Engineer: The target is signal peptidase I from Sphingomonas changnyeongensis: MALAVVAVRSLVAAPYAIPSPSMMPALLPGDYMIATRYPYGWSWFSLPGGAALGERAFGGGRLAGRLPERGDVIVFRSPADPARDLVKRVIGLPGDRIALSGGRLALNGVPVPQTRLPDLSVPVGAGRDCPQLRRRIVGGVLVCAYIRHRETLPGGRRHDVIALDLSADGAWTVPPGHVFVMGDNRDQSRDSRTPAIGPVAVARITGRAERVLMSFRAPGDWRSPASWRNAVRWERIGQQP
The starting minibinder is: MKKKDKDKFFDFLFDILNALLFFFFRYVHNKAKNYKYDGITKLSDGEIIFFFFLIFLFYIFLKEKKKR

Structure prediction before any mutation:
């Protein structure tokens, strides 16, 4: 039993809890998602304890390797903290030029199309920063109003992004053997724009996020049975990030 | 056996299952707080087994409740 579980979660698929806001609205805090291990092949990071061998083990190669596509949501071992797995969206592939100006993304000199959507309102909770200009009262609840857009990447892949109008400008070129990743929550994500993370070596990729398996609201009153029964976000089950 | 008593027992079991799901996911969420802003939490082997067991039971109870 245990040996089979270790083999499946290392080579086939594993569930993850999502505690962070960095991939909102695609992945919400309280989501539990399944990630597959095999779409990009396997590296030493795919094995239990393999992170100790580093990016350069076996030349950084992958067994049966394939690059991600732009728009894929990947799981990878953090370059900044070897104890952490991160989940982010692939924006750039090797050789791509990435530019961000005024919160607007450009890929290889071509602006990424954006469509404005209604703001995303999220209750202001413990551990969430919200600029004063973005705070609202909705139905007696203090919320943070995120600016929301839909981005269309080359190839037609679309995803929603949110922001708090705090993005710094920047430009990056993606090195060989690396991908450039960003969180969908653009102002609350540490990703390839963050120097400590940078472009992510392909060897560090351990999976692709596939679907939300289960999702729970943050309960307001854990002692209430009604809170227990209404905890599940049914509409989120089966969603692709 | 009375159908009314079976229905009440089924609802009681469903409430227990909902409570187990709620407290299990609260436990996992609280454990994950040390990854507060950018990490994701991989479940342990025991947590994976228990997670899928609870999801399986929940699916069965929902299917049975739909029939009723």
């Amino acid at each position: 039993m245990a040996l089979a579980v270790v083999a499946v979660r290392s080579l086939v698929a594993a569930p993850y809890a999502i505690p962070s806001p960095s991939m909102m609205p695609a992945l919400l805090p309280g989501d539990y998602m399944i990630a597959t291990r095999y779409p990009y092949g396997w590296s030493w990071f795919s094995l239990p304890g393999g992170a100790a061998l580093g990016e350069r083990a076996f030349g950084g190669g992958r067994l049966a390797g394939r690059l991600p596509e732009r728009g894929d949501v990947i799981v990878f071992r953090s370059p900044a903290d070897p104890a952490r797995d991160l989940v982010k969206r692939v924006i750039g592939l090797p050789g791509d030029r990435i530019a961000l100006s005024g919160g607007r993304l450009a890929l290889n000199g071509v602006p990424v199309p954006q469509t404005r959507l209604p703001d995303l309102s999220v209750p202001v909770g413990a551990g969430r920063d919200c600029p004063q200009l973005r705070r609202r009262i909705v139905g007696g609840v203090l919320v943070c109003a995120y600016i929301r857009h839909r981005e269309t990447l080359p190839g037609g892949r679309r995803h929603d992004v949110i922001a708090l109008d705090l993005s710094a400008d920047g430009a990056w070129t993606v090195p060989p053997g690396h991908v450039f990743v960003m969180g969908d929550n653009r102002d609350q994500s540490r990703d390839s724009r963050t120097p400590a993370i940078g472009p992510v070596a392909v060897a560090r990729i351990t999976g692709r996020a596939e679907r939300v398996l289960m999702s729970f609201r943050a309960p307001g009153d854990w002692r209430s049975p009604a809170s227990w029964r209404n905890a599940v976000r049914w509409e989120r089950i089966g969603q692709q990030p | 056996m009375k159908k009314k008593d079976k229905d009440k027992f089924f609802d009681f079991l469903f409430d227990i299952l909902n409570a187990l799901l709620f407290f299990f996911f609260r436990y996992v969420h609280n454990k994950a707080k040390n990854y507060k802003y950018d990490g994701i939490t991989k479940l342990s082997d025991g947590e994976i087994i228990f997670f899928f067991f609870l999801i399986f039971l929940f699916y069965i109870f929902l299917k049975e409740k739909k029939k009723r």

Analyst: All structures and outcomes here are model predictions, not experimental results.

Engineer: How does the variant with Arg26Tyr, Asp38Thr, Ile40Phe and Phe51Tyr compare with the start in affinity?

Analyst: It is predicted to fall short. Neither binder settles into a reliable pose, so contacts cannot explain why. The start remains the working design.

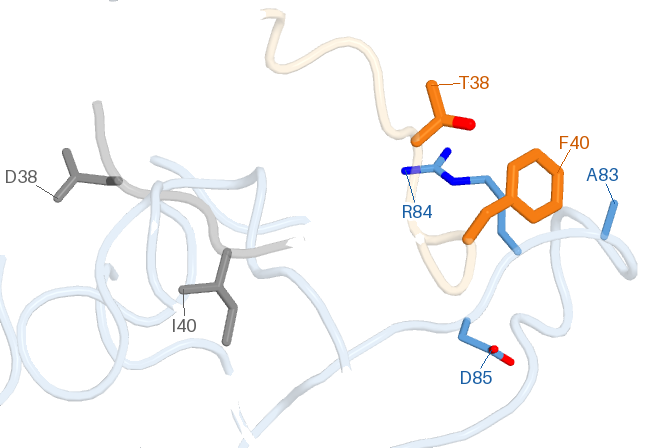
Ile40Phe and Asp38Thr near target Ala83, Arg84 and Asp85, with the old binder overlaid on the new pose, old side chains gray, new ones orange and target residues blue. In every panel, a dashed line is a polar contact in that particular model; a bond that most other predictions lack is treated as absent in the text.

Engineer: Suppose Asn18Ile, Phe22Leu and Ala32Ser were present. Would this be a poorer binder?

Analyst: No, a better one by prediction, and all three are kept. The first helix now has a defined placement: Ile18 lies against target Trp228 and Arg229, Leu22 among Phe216, Trp222, Trp228 and Ala231, and Ser32 against Pro19. Aliphatic side chains plausibly suit that aromatic patch, though no replacement can be credited alone.

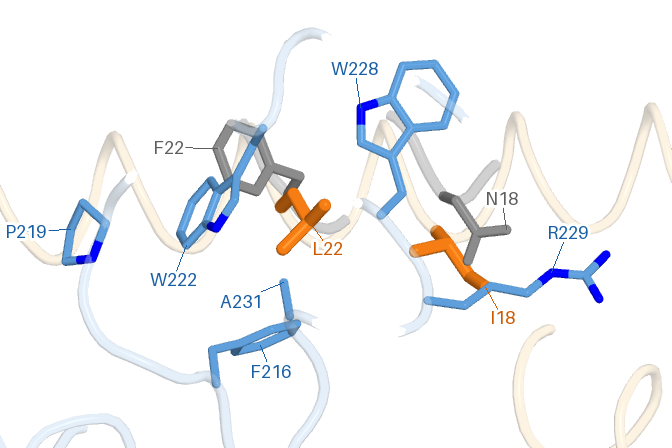
Phe22Leu and Asn18Ile with target Phe216, Trp222, Trp228 and Arg229.

Engineer: Does Leu20Ala make the association less stable?

Analyst: No, computed stability is about the same. Neither side chain at this first-helix position keeps contact with the target. Leu20 stays.

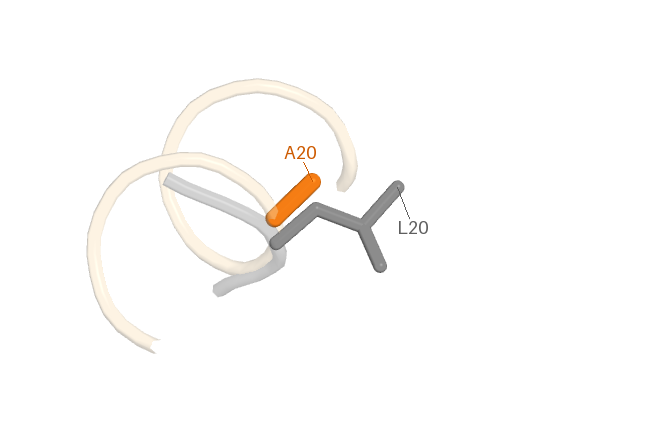
Leu20Ala, with no target residue near enough to draw.

Engineer: True or false: with His29Asp and Tyr35Asn, it no longer binds as well as the working design.

Analyst: False; it is predicted to bind better, and both carry forward. Position 29 lets go of target Pro219, while loop position 35 trades packing against Pro19 and Arg84 for a hydrogen bond to Arg84. Binder Asp38 and the Gly39 backbone gain hydrogen bonds to target Ser22 and Ser20, suggesting a better-seated loop.

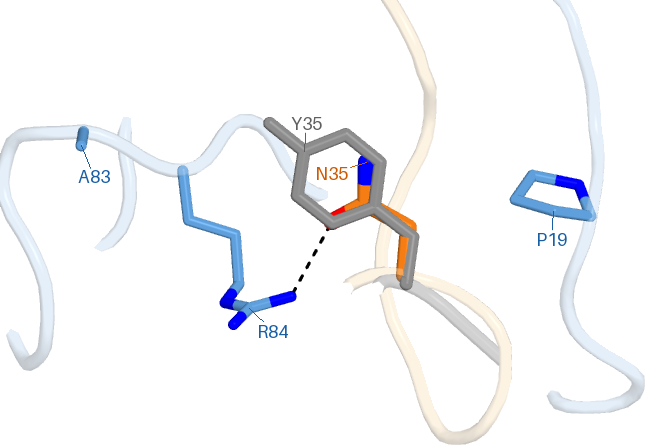
Tyr35Asn with target Pro19, Ala83 and Arg84.

Engineer: Say whether Leu21Phe, Ile40Asn, Asp45Tyr and Ile49Phe together raise binding.

Analyst: They don't; predicted binding drops sharply, so they are discarded. Loop residue Ile40 nestles among target Tyr16, Ile18, Val75, Leu86 and Val87; polar Asn abandons that hydrophobic pocket for hydrogen bonds to the Ala83 and Asp85 backbone. In the second helix, Tyr45 forfeits a salt bridge to target Arg9 and Phe49 loses Val5. These losses probably outweigh Phe21 reaching target Met214.

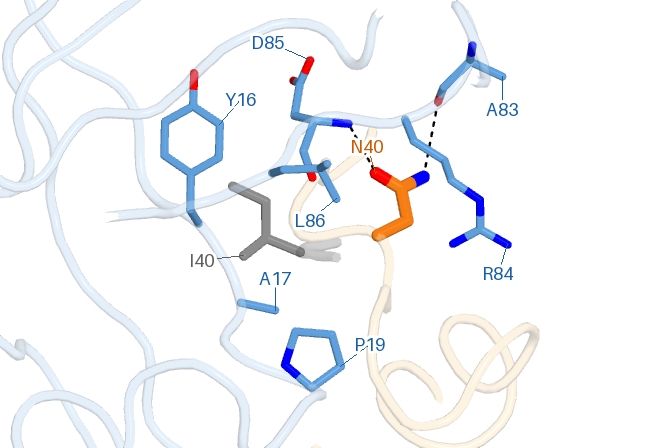
Ile40Asn with target Tyr16, Ala83, Arg84, Asp85 and Leu86.

Engineer: Do Asp15Glu, Ala19Val, Tyr37Glu and Ile48Ser compromise binding?

Analyst: No, the prediction matches the working design, which stands. Glu15 preserves the salt bridge to target Arg229, Val19 still meets Trp228, and position 37 still only grazes the target. Ser48 replaces packing against target Arg9 with a hydrogen bond, perhaps an even exchange.

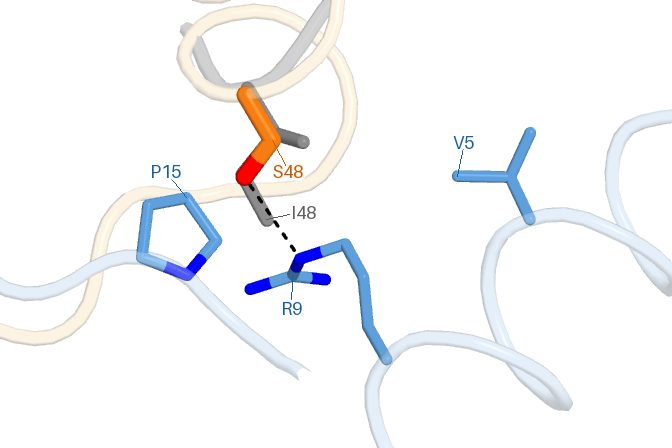
Ile48Ser with target Val5, Arg9 and Pro15.

Engineer: How does the Leu21Phe, Leu22Phe and Ile40Val variant compare?

Analyst: Its predicted affinity falls short, and it is dropped. Phe21 adds target Met214, but Phe22 loses Phe216 and Ala231 while reaching Pro219. Val40 retains the backbone bond to target Asp85 yet misses Val75 and Leu86. Poorer fit at either hydrophobic site could be responsible.

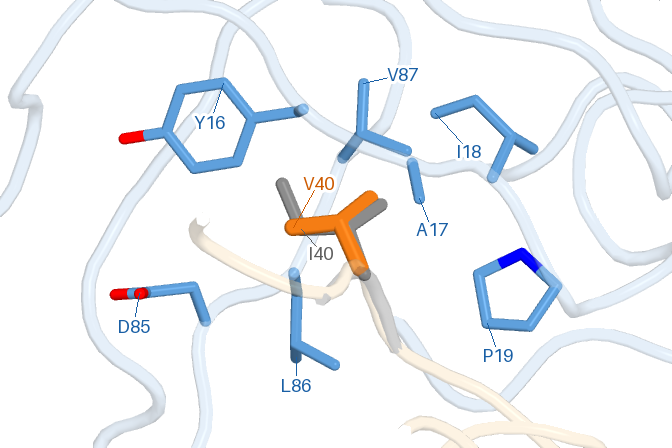
Ile40Val with target Tyr16, Ile18, Asp85, Leu86 and Val87.

Engineer: Suppose Ile55Arg were present. Would binding be poorer?

Analyst: No, it is expected to improve, and Arg55 joins the working design. Like Ile, this second-helix Arg rests against target Met214, but it also hydrogen-bonds to the Leu213 backbone, a bond binder Tyr59 gives up. Binder Phe24 and Phe51 gain contact with target Tyr32 and Met214, so better surrounding packing may contribute.

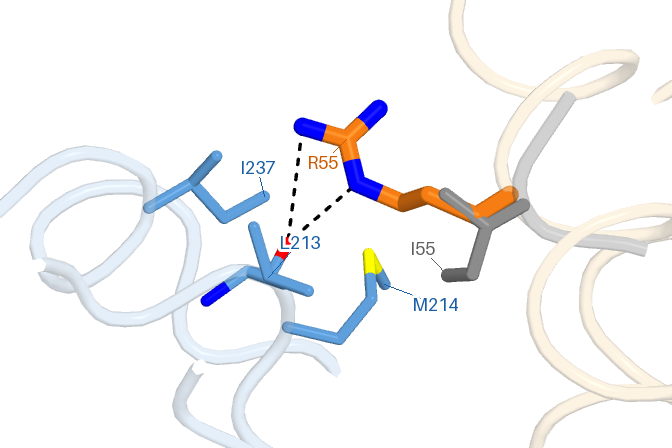
Ile55Arg with target Leu213, Met214 and Ile237.

Engineer: Do Asp38Ala and Lys65Arg destabilize the association?

Analyst: Yes, the modelled association is less stable, and neither is kept. Asp38 forms a salt bridge with target Lys88 and hydrogen bonds with Ser22, Arg84 and Arg190; Ala merely brushes Leu86. Position 65 stays positive near target Arg229 either way, so the lost loop network is the likelier cause.

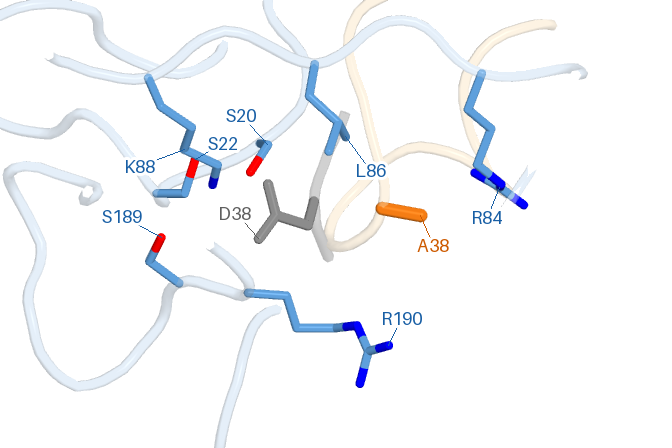
Asp38Ala with target Ser22, Arg84, Lys88 and Arg190.

Engineer: True or false: with Tyr37Lys, it no longer binds as well.

Analyst: False; it is predicted to bind about as well. Tyr leans on target Arg128, whereas Lys only skims Ser20, Pro21 and Gln188. This loop side chain seems to matter little, and Tyr37 stays.

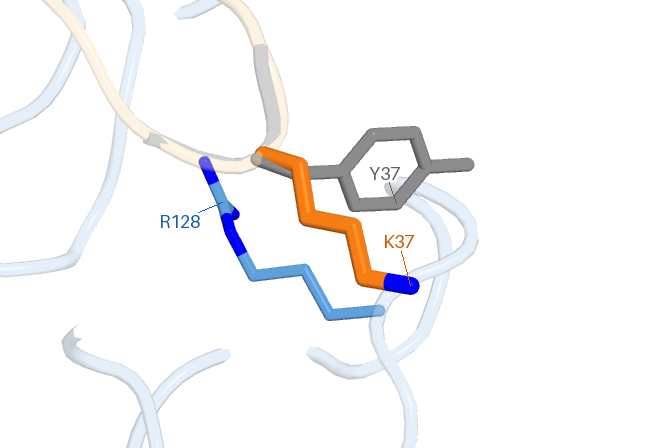
Tyr37Lys with target Arg128.

Engineer: Say whether Lys36Asn raises binding.

Analyst: It doesn't; it lowers predicted binding, so Lys36 stays. Lys hardly reaches target Pro19, Ser20 and Pro21, and Asn makes no lasting contact. However, the backbone of binder Asn34 and Asp38 loses hold of target Arg84, and that of Gly39 loses Ser20. Lys36 may help shape the loop.

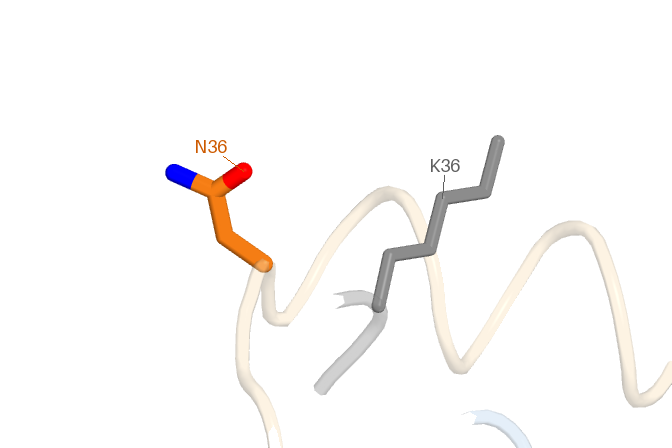
Lys36Asn, with the old binder overlaid on the new pose and no target residue within range.

Engineer: Does Val28Asp compromise binding?

Analyst: Yes, severely in the prediction, and it is rejected. First-helix Val28 sits against target Tyr32; Asp loses that contact, as does binder Phe24. A carboxylate is costly to strip of water, which probably makes it unsuitable against this ring.

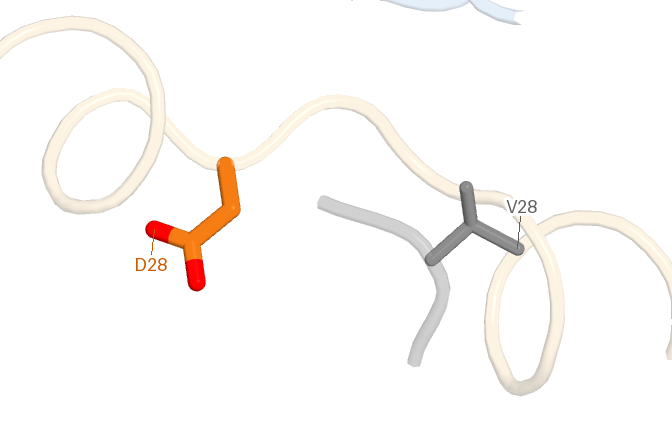
Val28Asp, with the old binder superposed on the new pose and no target residue close by.

Engineer: How does the variant with Phe23Asp and Asp45Val compare?

Analyst: It falls short in predicted affinity and is set aside. Position 23 has no stable contact either way. Val45 touches target Ala2 and Val5 but cannot pair with Arg9, and binder Lys42 loses its salt bridge to target Asp85. The missing charge pairs are a plausible cause.

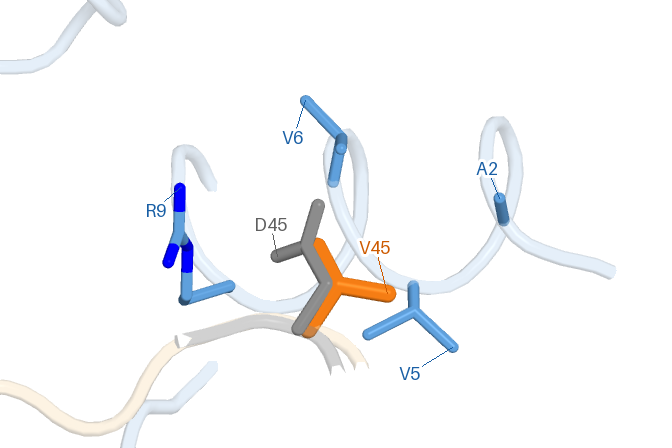
Asp45Val with target Ala2, Val5, Val6 and Arg9.

Engineer: Suppose Lys42Ser, Phe52Met and Arg55Tyr were present. Would it be a poorer binder?

Analyst: Yes, a poorer one by prediction, so none is kept. Ser42 still meets target Tyr16 but loses the Asp85 salt bridge, and Met52 retains Pro15 but loses Leu213. Tyr55 preserves the hydrogen bond to the Leu213 backbone, so that bond alone seems insufficient to sustain the interface.

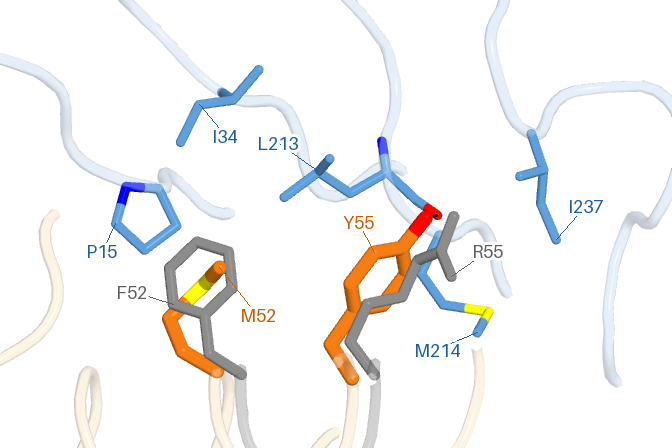
Arg55Tyr and Phe52Met with target Pro15, Leu213 and Met214.

Engineer: Does Ile48Thr make the association less stable?

Analyst: No, computed stability is about the same, and Ile48 stays. Thr keeps the packing against target Arg9 and Pro15 and adds a hydrogen bond to Arg9. Binder Lys42 loses its Asp85 salt bridge here too, suggesting that pair is dispensable.

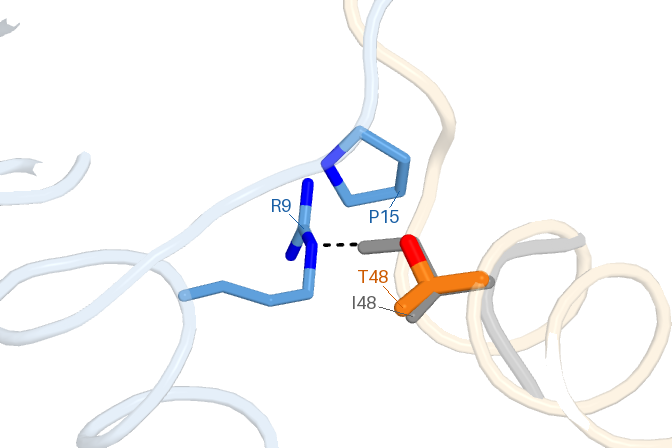
Ile48Thr with target Arg9 and Pro15.

Engineer: True or false: with Leu13Phe, Phe25Ala, Val28Met and Phe58Leu, it no longer binds as well.

Analyst: False; it is predicted to bind better, and all four enter the working design. Ala25 keeps target Phe216, exchanging Tyr32 and Arg217 for Trp222. Met28 maintains nonpolar contact with Tyr32, Leu58 keeps Met214 and Trp234 but loses Ile237, and position 13 stays off the interface. Less bulk may let the helices settle better, but the contacts reveal no clear cause.

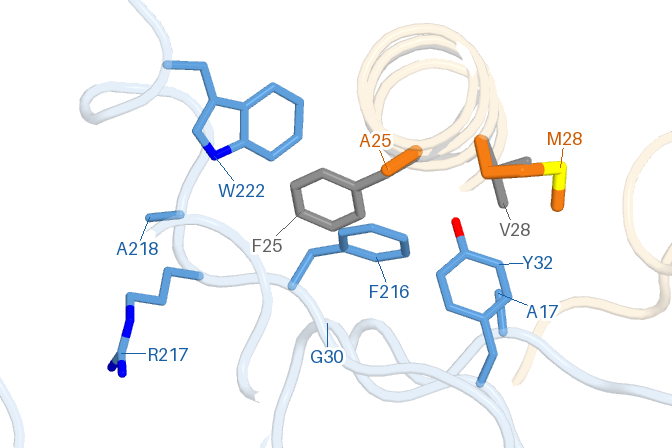
Phe25Ala and Val28Met with target Tyr32, Phe216, Arg217 and Trp222.

Engineer: Say whether Arg26Ala raises binding.

Analyst: It doesn't; predicted binding is flat. Both residues touch target Trp222 from the first helix, so Arg's charged tip appears unnecessary. Arg26 stays.

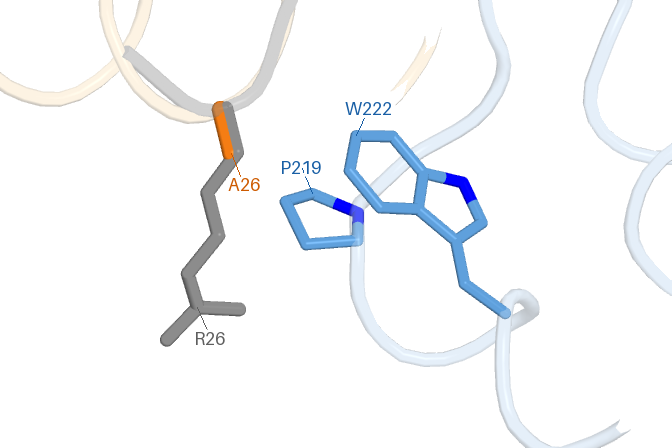
Arg26Ala with target Pro219 and Trp222.

Engineer: Do Asp11Glu, Asn34Pro and Tyr59Phe compromise binding?

Analyst: No, the variant is predicted to match the working design, and is not adopted. Glu11 keeps the salt bridge to target Arg229 and adds a backbone hydrogen bond. Pro34 preserves the backbone bond to Arg84, and position 59 has no persistent contact either way.

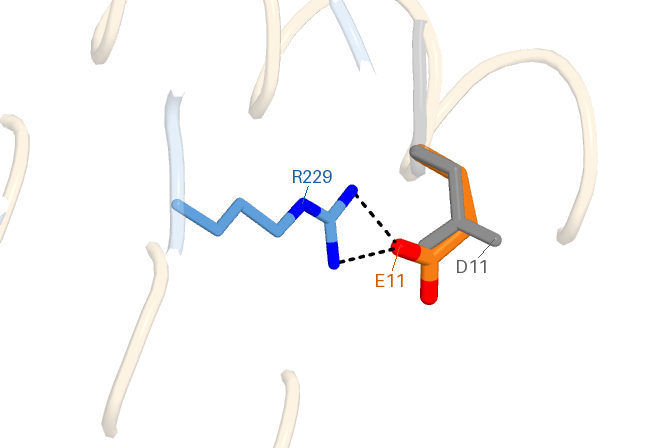
Asp11Glu with target Arg229.

Engineer: Which design is best overall?

Analyst: The one combining Leu13Phe, Asn18Ile, Phe22Leu, Phe25Ala, Val28Met, His29Asp, Ala32Ser, Tyr35Asn, Ile55Arg and Phe58Leu. It has a confidently modelled interface and is predicted to bind far better than the start: MKKKDKDKFFDFFFDILIALLLFFARYMDNKSKNNKYDGITKLSDGEIIFFFFLRFLLYIFLKEKKKR

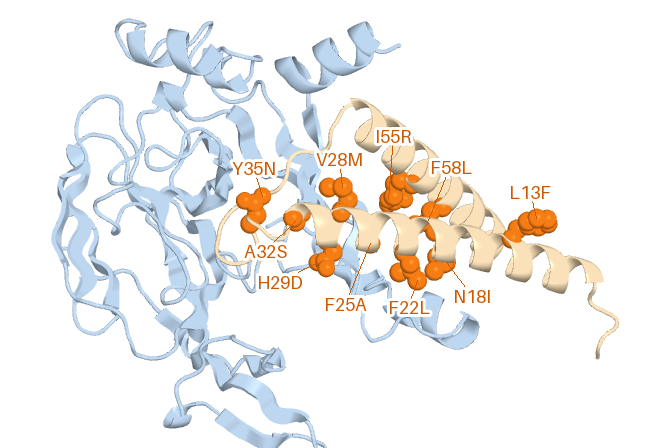
The whole final complex, with the target pale blue, the binder pale orange and side chains differing from the start as orange spheres.

Engineer: What does this target want from a binder?

Analyst: The predictions favor two largely hydrophobic helix faces joined by a hydrogen-bonded loop. On the first helix, they favor Ile18 and Leu22 against the aromatic patch around target Trp228, a nonpolar residue 28 against Tyr32, and acids at 11 and 15 beside Arg229. In the loop, they favor Ile40 in the hydrophobic pocket, Asp38 paired with target Lys88, Asn35 bonded to Arg84, and Lys36 as apparent support. On the second helix, they favor Asp45 facing target Arg9, with Phe52 and Arg55 at Leu213.

Binder positions 20, 26, 37 and 48 appear tolerant. The predictions argue against Asp at 28 and Asn at 36 and, less certainly because those replacements come in groups, against Phe at 22, replacing Ile40, or removing the acids at 38 and 45.